Engineer: The target is an HPt domain-containing protein from Pseudomonadota: MTHPVLDPRLGVECTYGDPVTWREALDLLYDLLPEYADNLSAALKAGDTVRMHSVAHGLSGASSYCGTVAVHASAKQLEALCLYENASALGEAVNTVLHNIGRLMHLRQSGLPAADGDPIY

The starting antibody Fv, numbered sequentially along each chain, is: VH: EVQLVESGGGLVQPGRSLRLSCAASGFSISEYNINWVRQAPGKGLEWVSGIERDLGFTSYADSVQGRFTISRDNGKNSLYLQMNSLRAEDTALYFCAKIGRSKPGSSEFDVWGQGTMVTVSS VL: QSELTQPRSVSGSPGQSVTISCTGSSSNRGRYVPVHWYQQHPGKAPKLLISGYTKRPSGVPDRFSGSKSGNTASLTISGLQAEDEADYYCQSIDMSRNTNVFGTGTDVTVL

Analyst: Every structure and every gain or loss in binding here is computed, not measured.

Engineer: What happens with leucine in place of heavy Ser59 and isoleucine in place of light His36?

Analyst: The serine grazes target His57, and the histidine rests against target Tyr16. Predicted binding is far weaker. The mutant cannot be placed reliably on the target, so no contacts explain the loss.

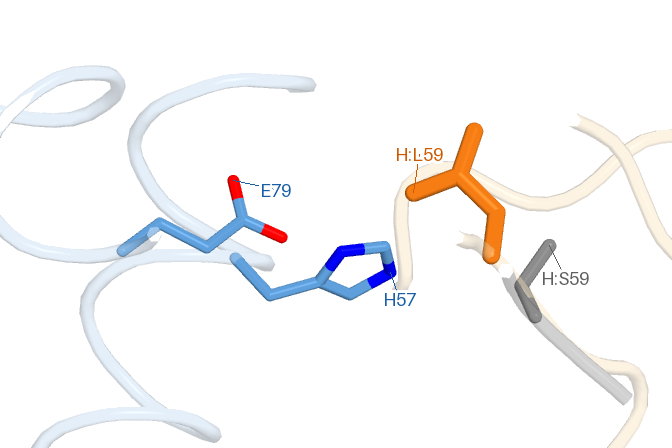
Leucine in place of heavy Ser59 near target His57 and Glu79, with the old side chain gray, the new orange and the target blue. These views use one predicted model apiece and draw its polar contacts as dashes; only those that persist from model to model count as bonds in the text.

Engineer: And proline in place of heavy Lys103, with asparagine in place of heavy Ser106?

Analyst: The lysine forms a salt bridge with target Glu13, while the serine skims target Tyr16. This mutant has weaker predicted binding. Asparagine hydrogen-bonds to Tyr16, but proline touches Glu13 without pairing with its charge, which may cost more.

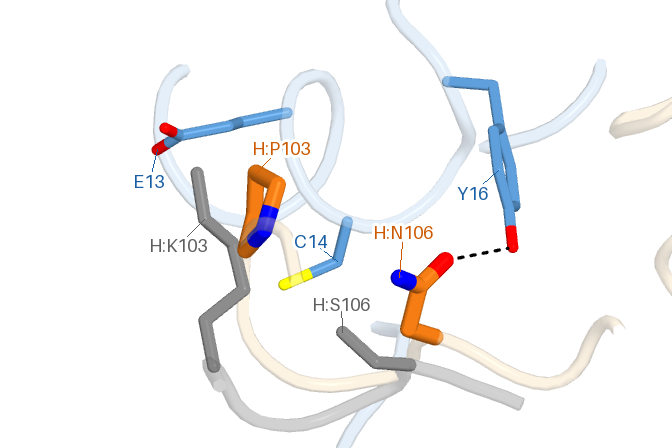
Proline in place of heavy Lys103 and asparagine in place of heavy Ser106, near target Glu13 and Tyr16.

Engineer: What about histidine in place of heavy Glu52 and arginine in place of heavy Glu108?

Analyst: Glu52 brushes target Lys76, and Glu108 lies against target Tyr16 and hydrogen-bonds to it. Predicted binding becomes much weaker, with no dependable model of the complex. Reversing the charge beside Tyr16 is a plausible cause, though neither mutation is isolated.

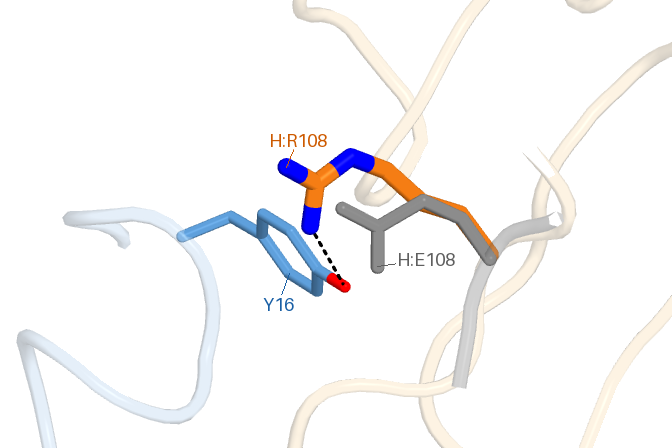
Arginine in place of heavy Glu108, near target Tyr16.

Engineer: Suppose we take lysine in place of heavy Phe57 and aspartate in place of heavy Glu108?

Analyst: The ring covers target Glu79, Ala80 and Leu83, and the glutamate holds target Tyr16. The prediction is weaker binding. Aspartate keeps hold of Tyr16, while lysine pairs with Glu79 but leaves Ala80 and Leu83. Light Asn98 also loses its hydrogen bonds to target His57, which may contribute.

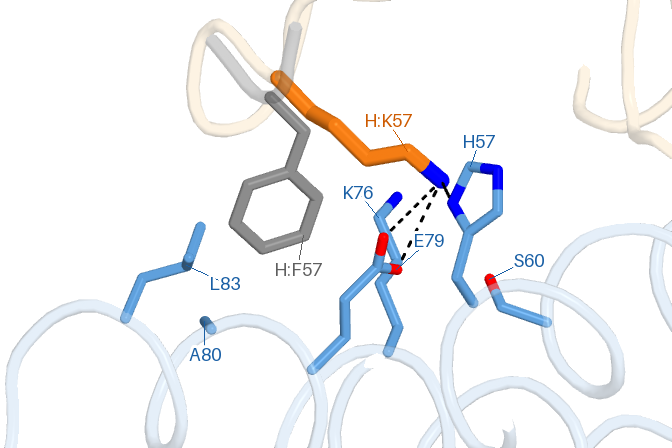
Lysine in place of heavy Phe57, near target Glu79, Ala80 and Leu83.

Engineer: How about phenylalanine in place of light Met95 and lysine in place of light Ser96?

Analyst: The methionine touches target Leu28 and Ala62, and the serine hardly reaches target Tyr36 and Gly58. Predicted binding is stronger, and this mutant becomes the baseline. Phenylalanine nestles among target Ala25, Leu28, Leu29, Ala62 and Tyr65, a hydrophobic patch on the helices. Lysine lies along target Leu32, pairs with Glu35 and makes a backbone hydrogen bond to Tyr36. Fuller packing and matched charges could both help.

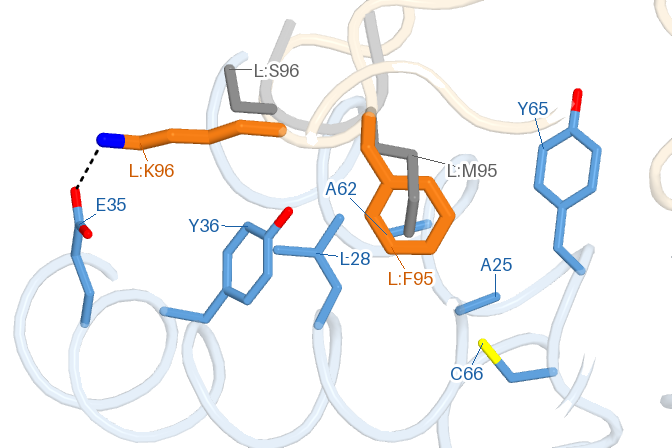
Phenylalanine in place of light Met95 and lysine in place of light Ser96, near target Leu28, Glu35 and Tyr65.

Engineer: What comes of glycine in place of heavy Asp54 and methionine in place of light Phe95?

Analyst: The aspartate pairs with target Lys76, and the ring fills that hydrophobic patch. Binding is predicted to be weaker. Glycine makes no lasting contact, and methionine reaches only target Ala25 and Ala62. Either the missing salt bridge or the thinner packing could be responsible.

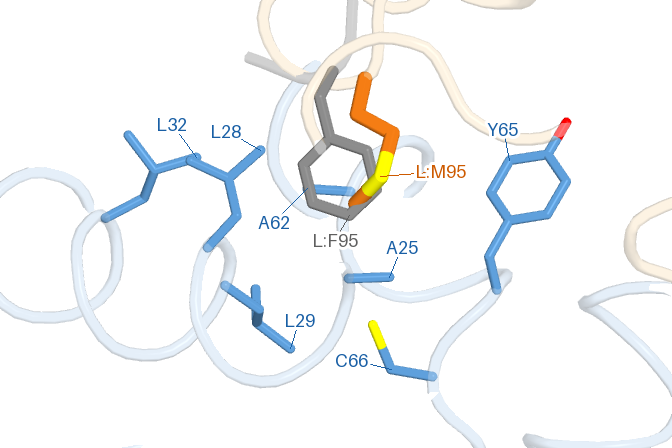
Methionine in place of light Phe95, near target Ala25, Leu28 and Ala62.

Engineer: And tyrosine in place of heavy Phe57, with tryptophan in place of light Phe95?

Analyst: In this baseline, Phe57 spans target Lys76, Glu79, Ala80 and Leu83, while Phe95 occupies the patch. Predicted binding turns far weaker. Tryptophan keeps the patch and adds target Leu32, but tyrosine shifts to target His53 and His57. Light Lys96 and Asn98 each lose a hydrogen bond, suggesting that added bulk disturbs the fit.

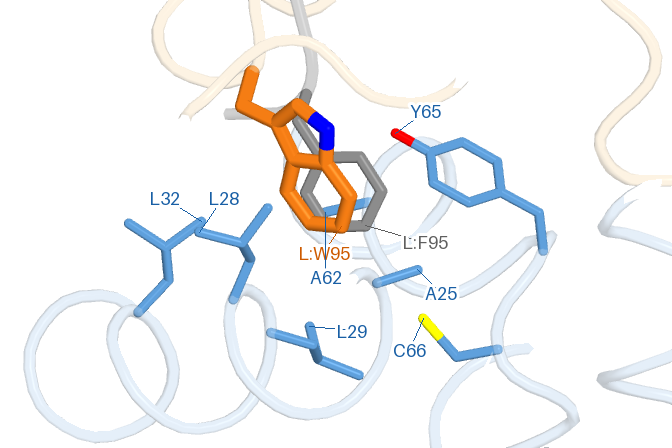
Tryptophan in place of light Phe95, near target Leu28, Leu32 and Tyr65.

Engineer: What about tyrosine in place of both heavy Arg101 and heavy Glu108?

Analyst: Both touch target Tyr16, the glutamate with a hydrogen bond. The pair gives weaker predicted binding. Heavy Tyr101 has no stable contact, and heavy Tyr108 meets Tyr16 without that bond. These losses seem to outweigh new hydrogen bonds from neighboring loop residues.

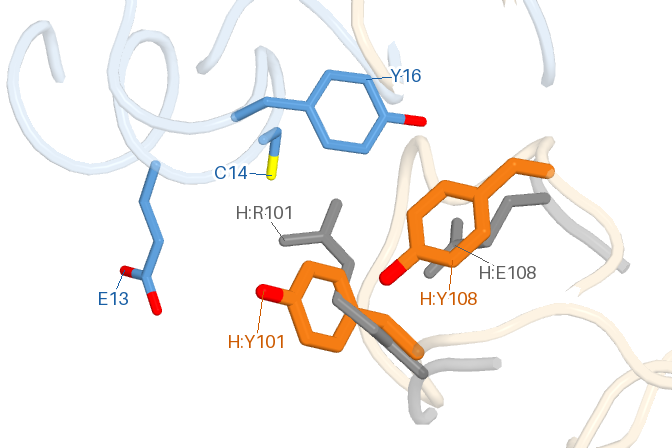
Tyrosine in place of heavy Arg101 and Glu108, near target Glu13, Cys14 and Tyr16.

Engineer: How does glycine in place of heavy Phe57 fare, with isoleucine in place of heavy Gly105?

Analyst: The ring lies along the target helix from Lys76 to Leu83, and Gly105 makes a backbone hydrogen bond to target Tyr65. Predicted binding is far stronger, making this the baseline. Gly57 hydrogen-bonds through its backbone to target Glu79, while isoleucine just grazes target Cys14 and Ser64. Heavy Ser59 now meets target His57, and light Phe95 reaches target Leu32. Removing the ring may let the antibody settle better, although isoleucine could share the credit.

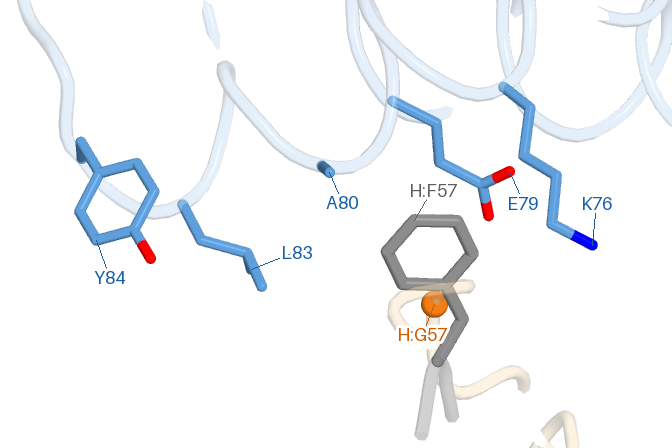
Glycine in place of heavy Phe57, near target Lys76, Glu79, Ala80 and Leu83.

Engineer: And valine in place of heavy Leu55, with leucine in place of light Val33?

Analyst: Leu55 scarcely touches target Ala80, and Val33 only brushes target Thr21 and Ala25. Stronger predicted binding carries both mutations into the baseline. Valine now sits against Ala80 and leucine against Ala25. Alanines leave room for close nonpolar contact, so a snugger fit at either is a likely reason.

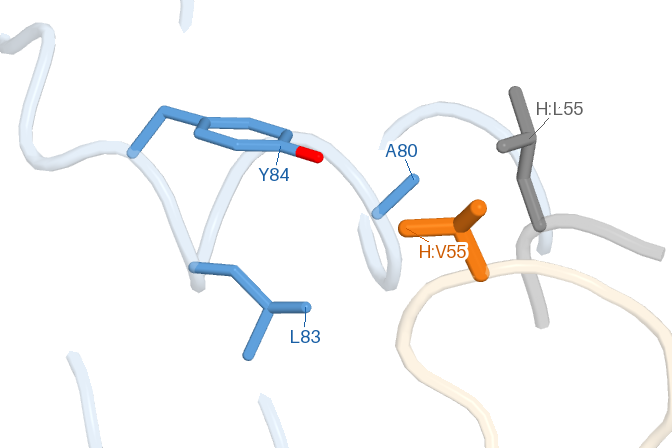
Valine in place of heavy Leu55, near target Ala80, Leu83 and Tyr84.

Engineer: What happens with methionine in place of heavy Gly56 and leucine in place of light Lys96?

Analyst: The glycine's backbone hydrogen-bonds to target His53, and the lysine engages target Leu32, Glu35 and Tyr36. Predicted binding comes out weaker. Methionine adds target Ala80 and Leu83, but heavy Val55 loses Ala80. Leucine keeps the lysine's neighbors without the salt bridge, so extra hydrophobic contact apparently fails to compensate.

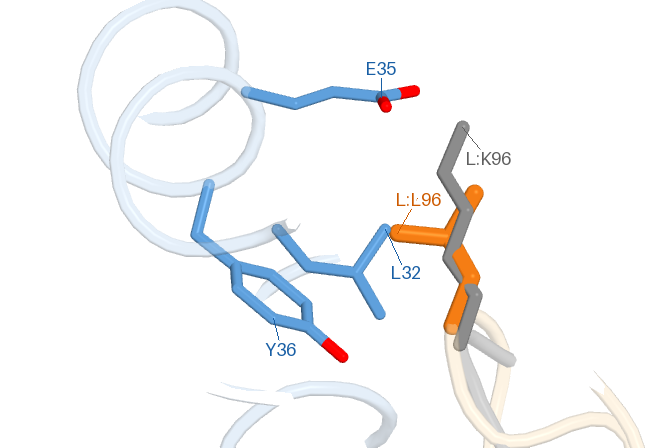
Leucine in place of light Lys96, near target Leu32, Glu35 and Tyr36.

Engineer: Then phenylalanine in place of heavy Gly56, with isoleucine in place of light Phe95?

Analyst: Gly56 bonds to target His53, and Phe95 spreads across the hydrophobic patch. Here predicted binding is much weaker. The new ring takes over target Ala80 from heavy Val55, as methionine does. Isoleucine retains only target Ala62 and Tyr65, probably being too short to span the patch.

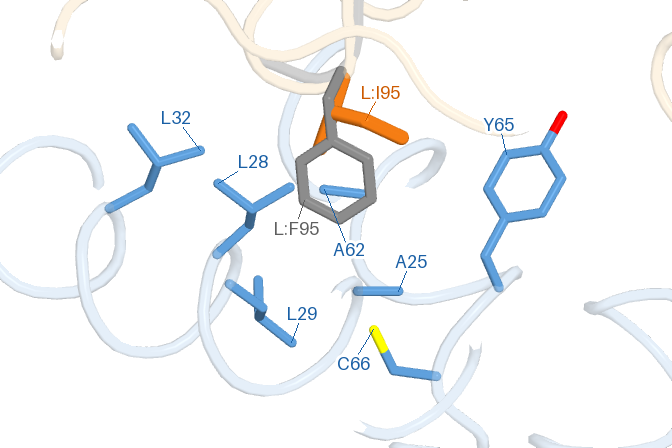
Isoleucine in place of light Phe95, near target Leu28, Ala62 and Tyr65.

Engineer: How about isoleucine in place of light Arg29 and arginine in place of light Lys96?

Analyst: Arg29 skims target Asp31, while Lys96 pairs with target Glu35 beside Leu32 and Tyr36. Far weaker binding is predicted. Isoleucine finds no steady partner, and the new arginine keeps most of the lysine's contacts, losing the packing against Tyr36. Some heavy-chain contacts shift too, but none of this clearly explains so large a drop.

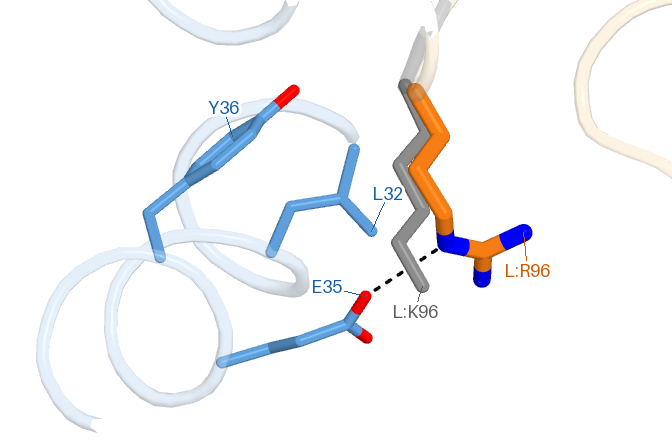
Arginine in place of light Lys96, near target Leu32, Glu35 and Tyr36.

Engineer: And leucine in place of heavy Val55, with phenylalanine in place of heavy Gly57?

Analyst: Valine rests on target Ala80, and the glycine now only brushes target His57 and Glu79. Predicted binding is far weaker. Leucine moves to target Lys76 and the ring regains its old helix contacts, while heavy Asp54 and Ser59 lose their packing against Lys76 and His57, respectively. Bulk here probably crowds the loop.

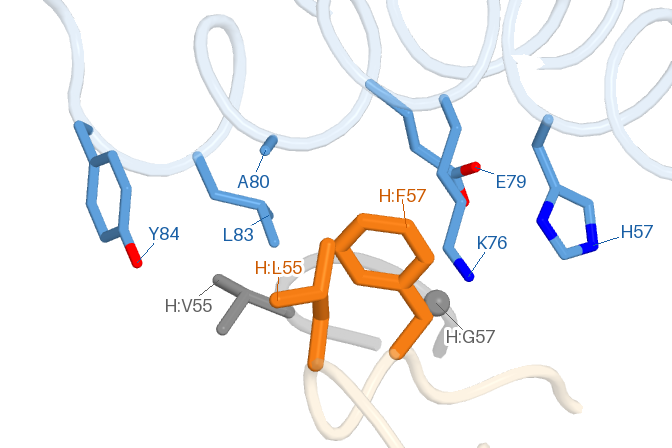
Leucine in place of heavy Val55 and phenylalanine in place of heavy Gly57, near target His57, Lys76 and Ala80.

Engineer: Which design comes out best overall?

Analyst: The one with heavy Val55, Gly57 and Ile105 and light Leu33, Phe95 and Lys96. Its predicted binding is far stronger than the starting antibody's: VH: EVQLVESGGGLVQPGRSLRLSCAASGFSISEYNINWVRQAPGKGLEWVSGIERDVGGTSYADSVQGRFTISRDNGKNSLYLQMNSLRAEDTALYFCAKIGRSKPISSEFDVWGQGTMVTVSS VL: QSELTQPRSVSGSPGQSVTISCTGSSSNRGRYLPVHWYQQHPGKAPKLLISGYTKRPSGVPDRFSGSKSGNTASLTISGLQAEDEADYYCQSIDFKRNTNVFGTGTDVTVL

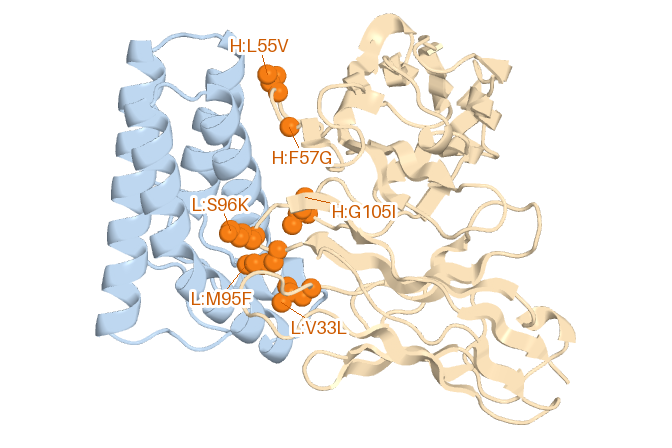
The final complex, with the target pale blue, the antibody pale orange and side chains that differ from the start as orange spheres.

Engineer: What does this target want from a binder?

Analyst: The mutations come in pairs, so individual roles are inferred. On the light chain, the predictions favor phenylalanine at 95 for the hydrophobic patch, lysine at 96 for target Glu35 and leucine at 33 for target Ala25, with Asn98 hydrogen-bonding to target His57.

On the heavy chain, they favor a compact loop of Val55, Gly56 and Gly57, acidic residues at 52 and 54 facing target Lys76, isoleucine at 105, and glutamate at 108 for target Tyr16. They argue against bulk at heavy 56 and 57, smaller or larger replacements for light Phe95, and giving up the salt bridges to target Glu35 and Lys76.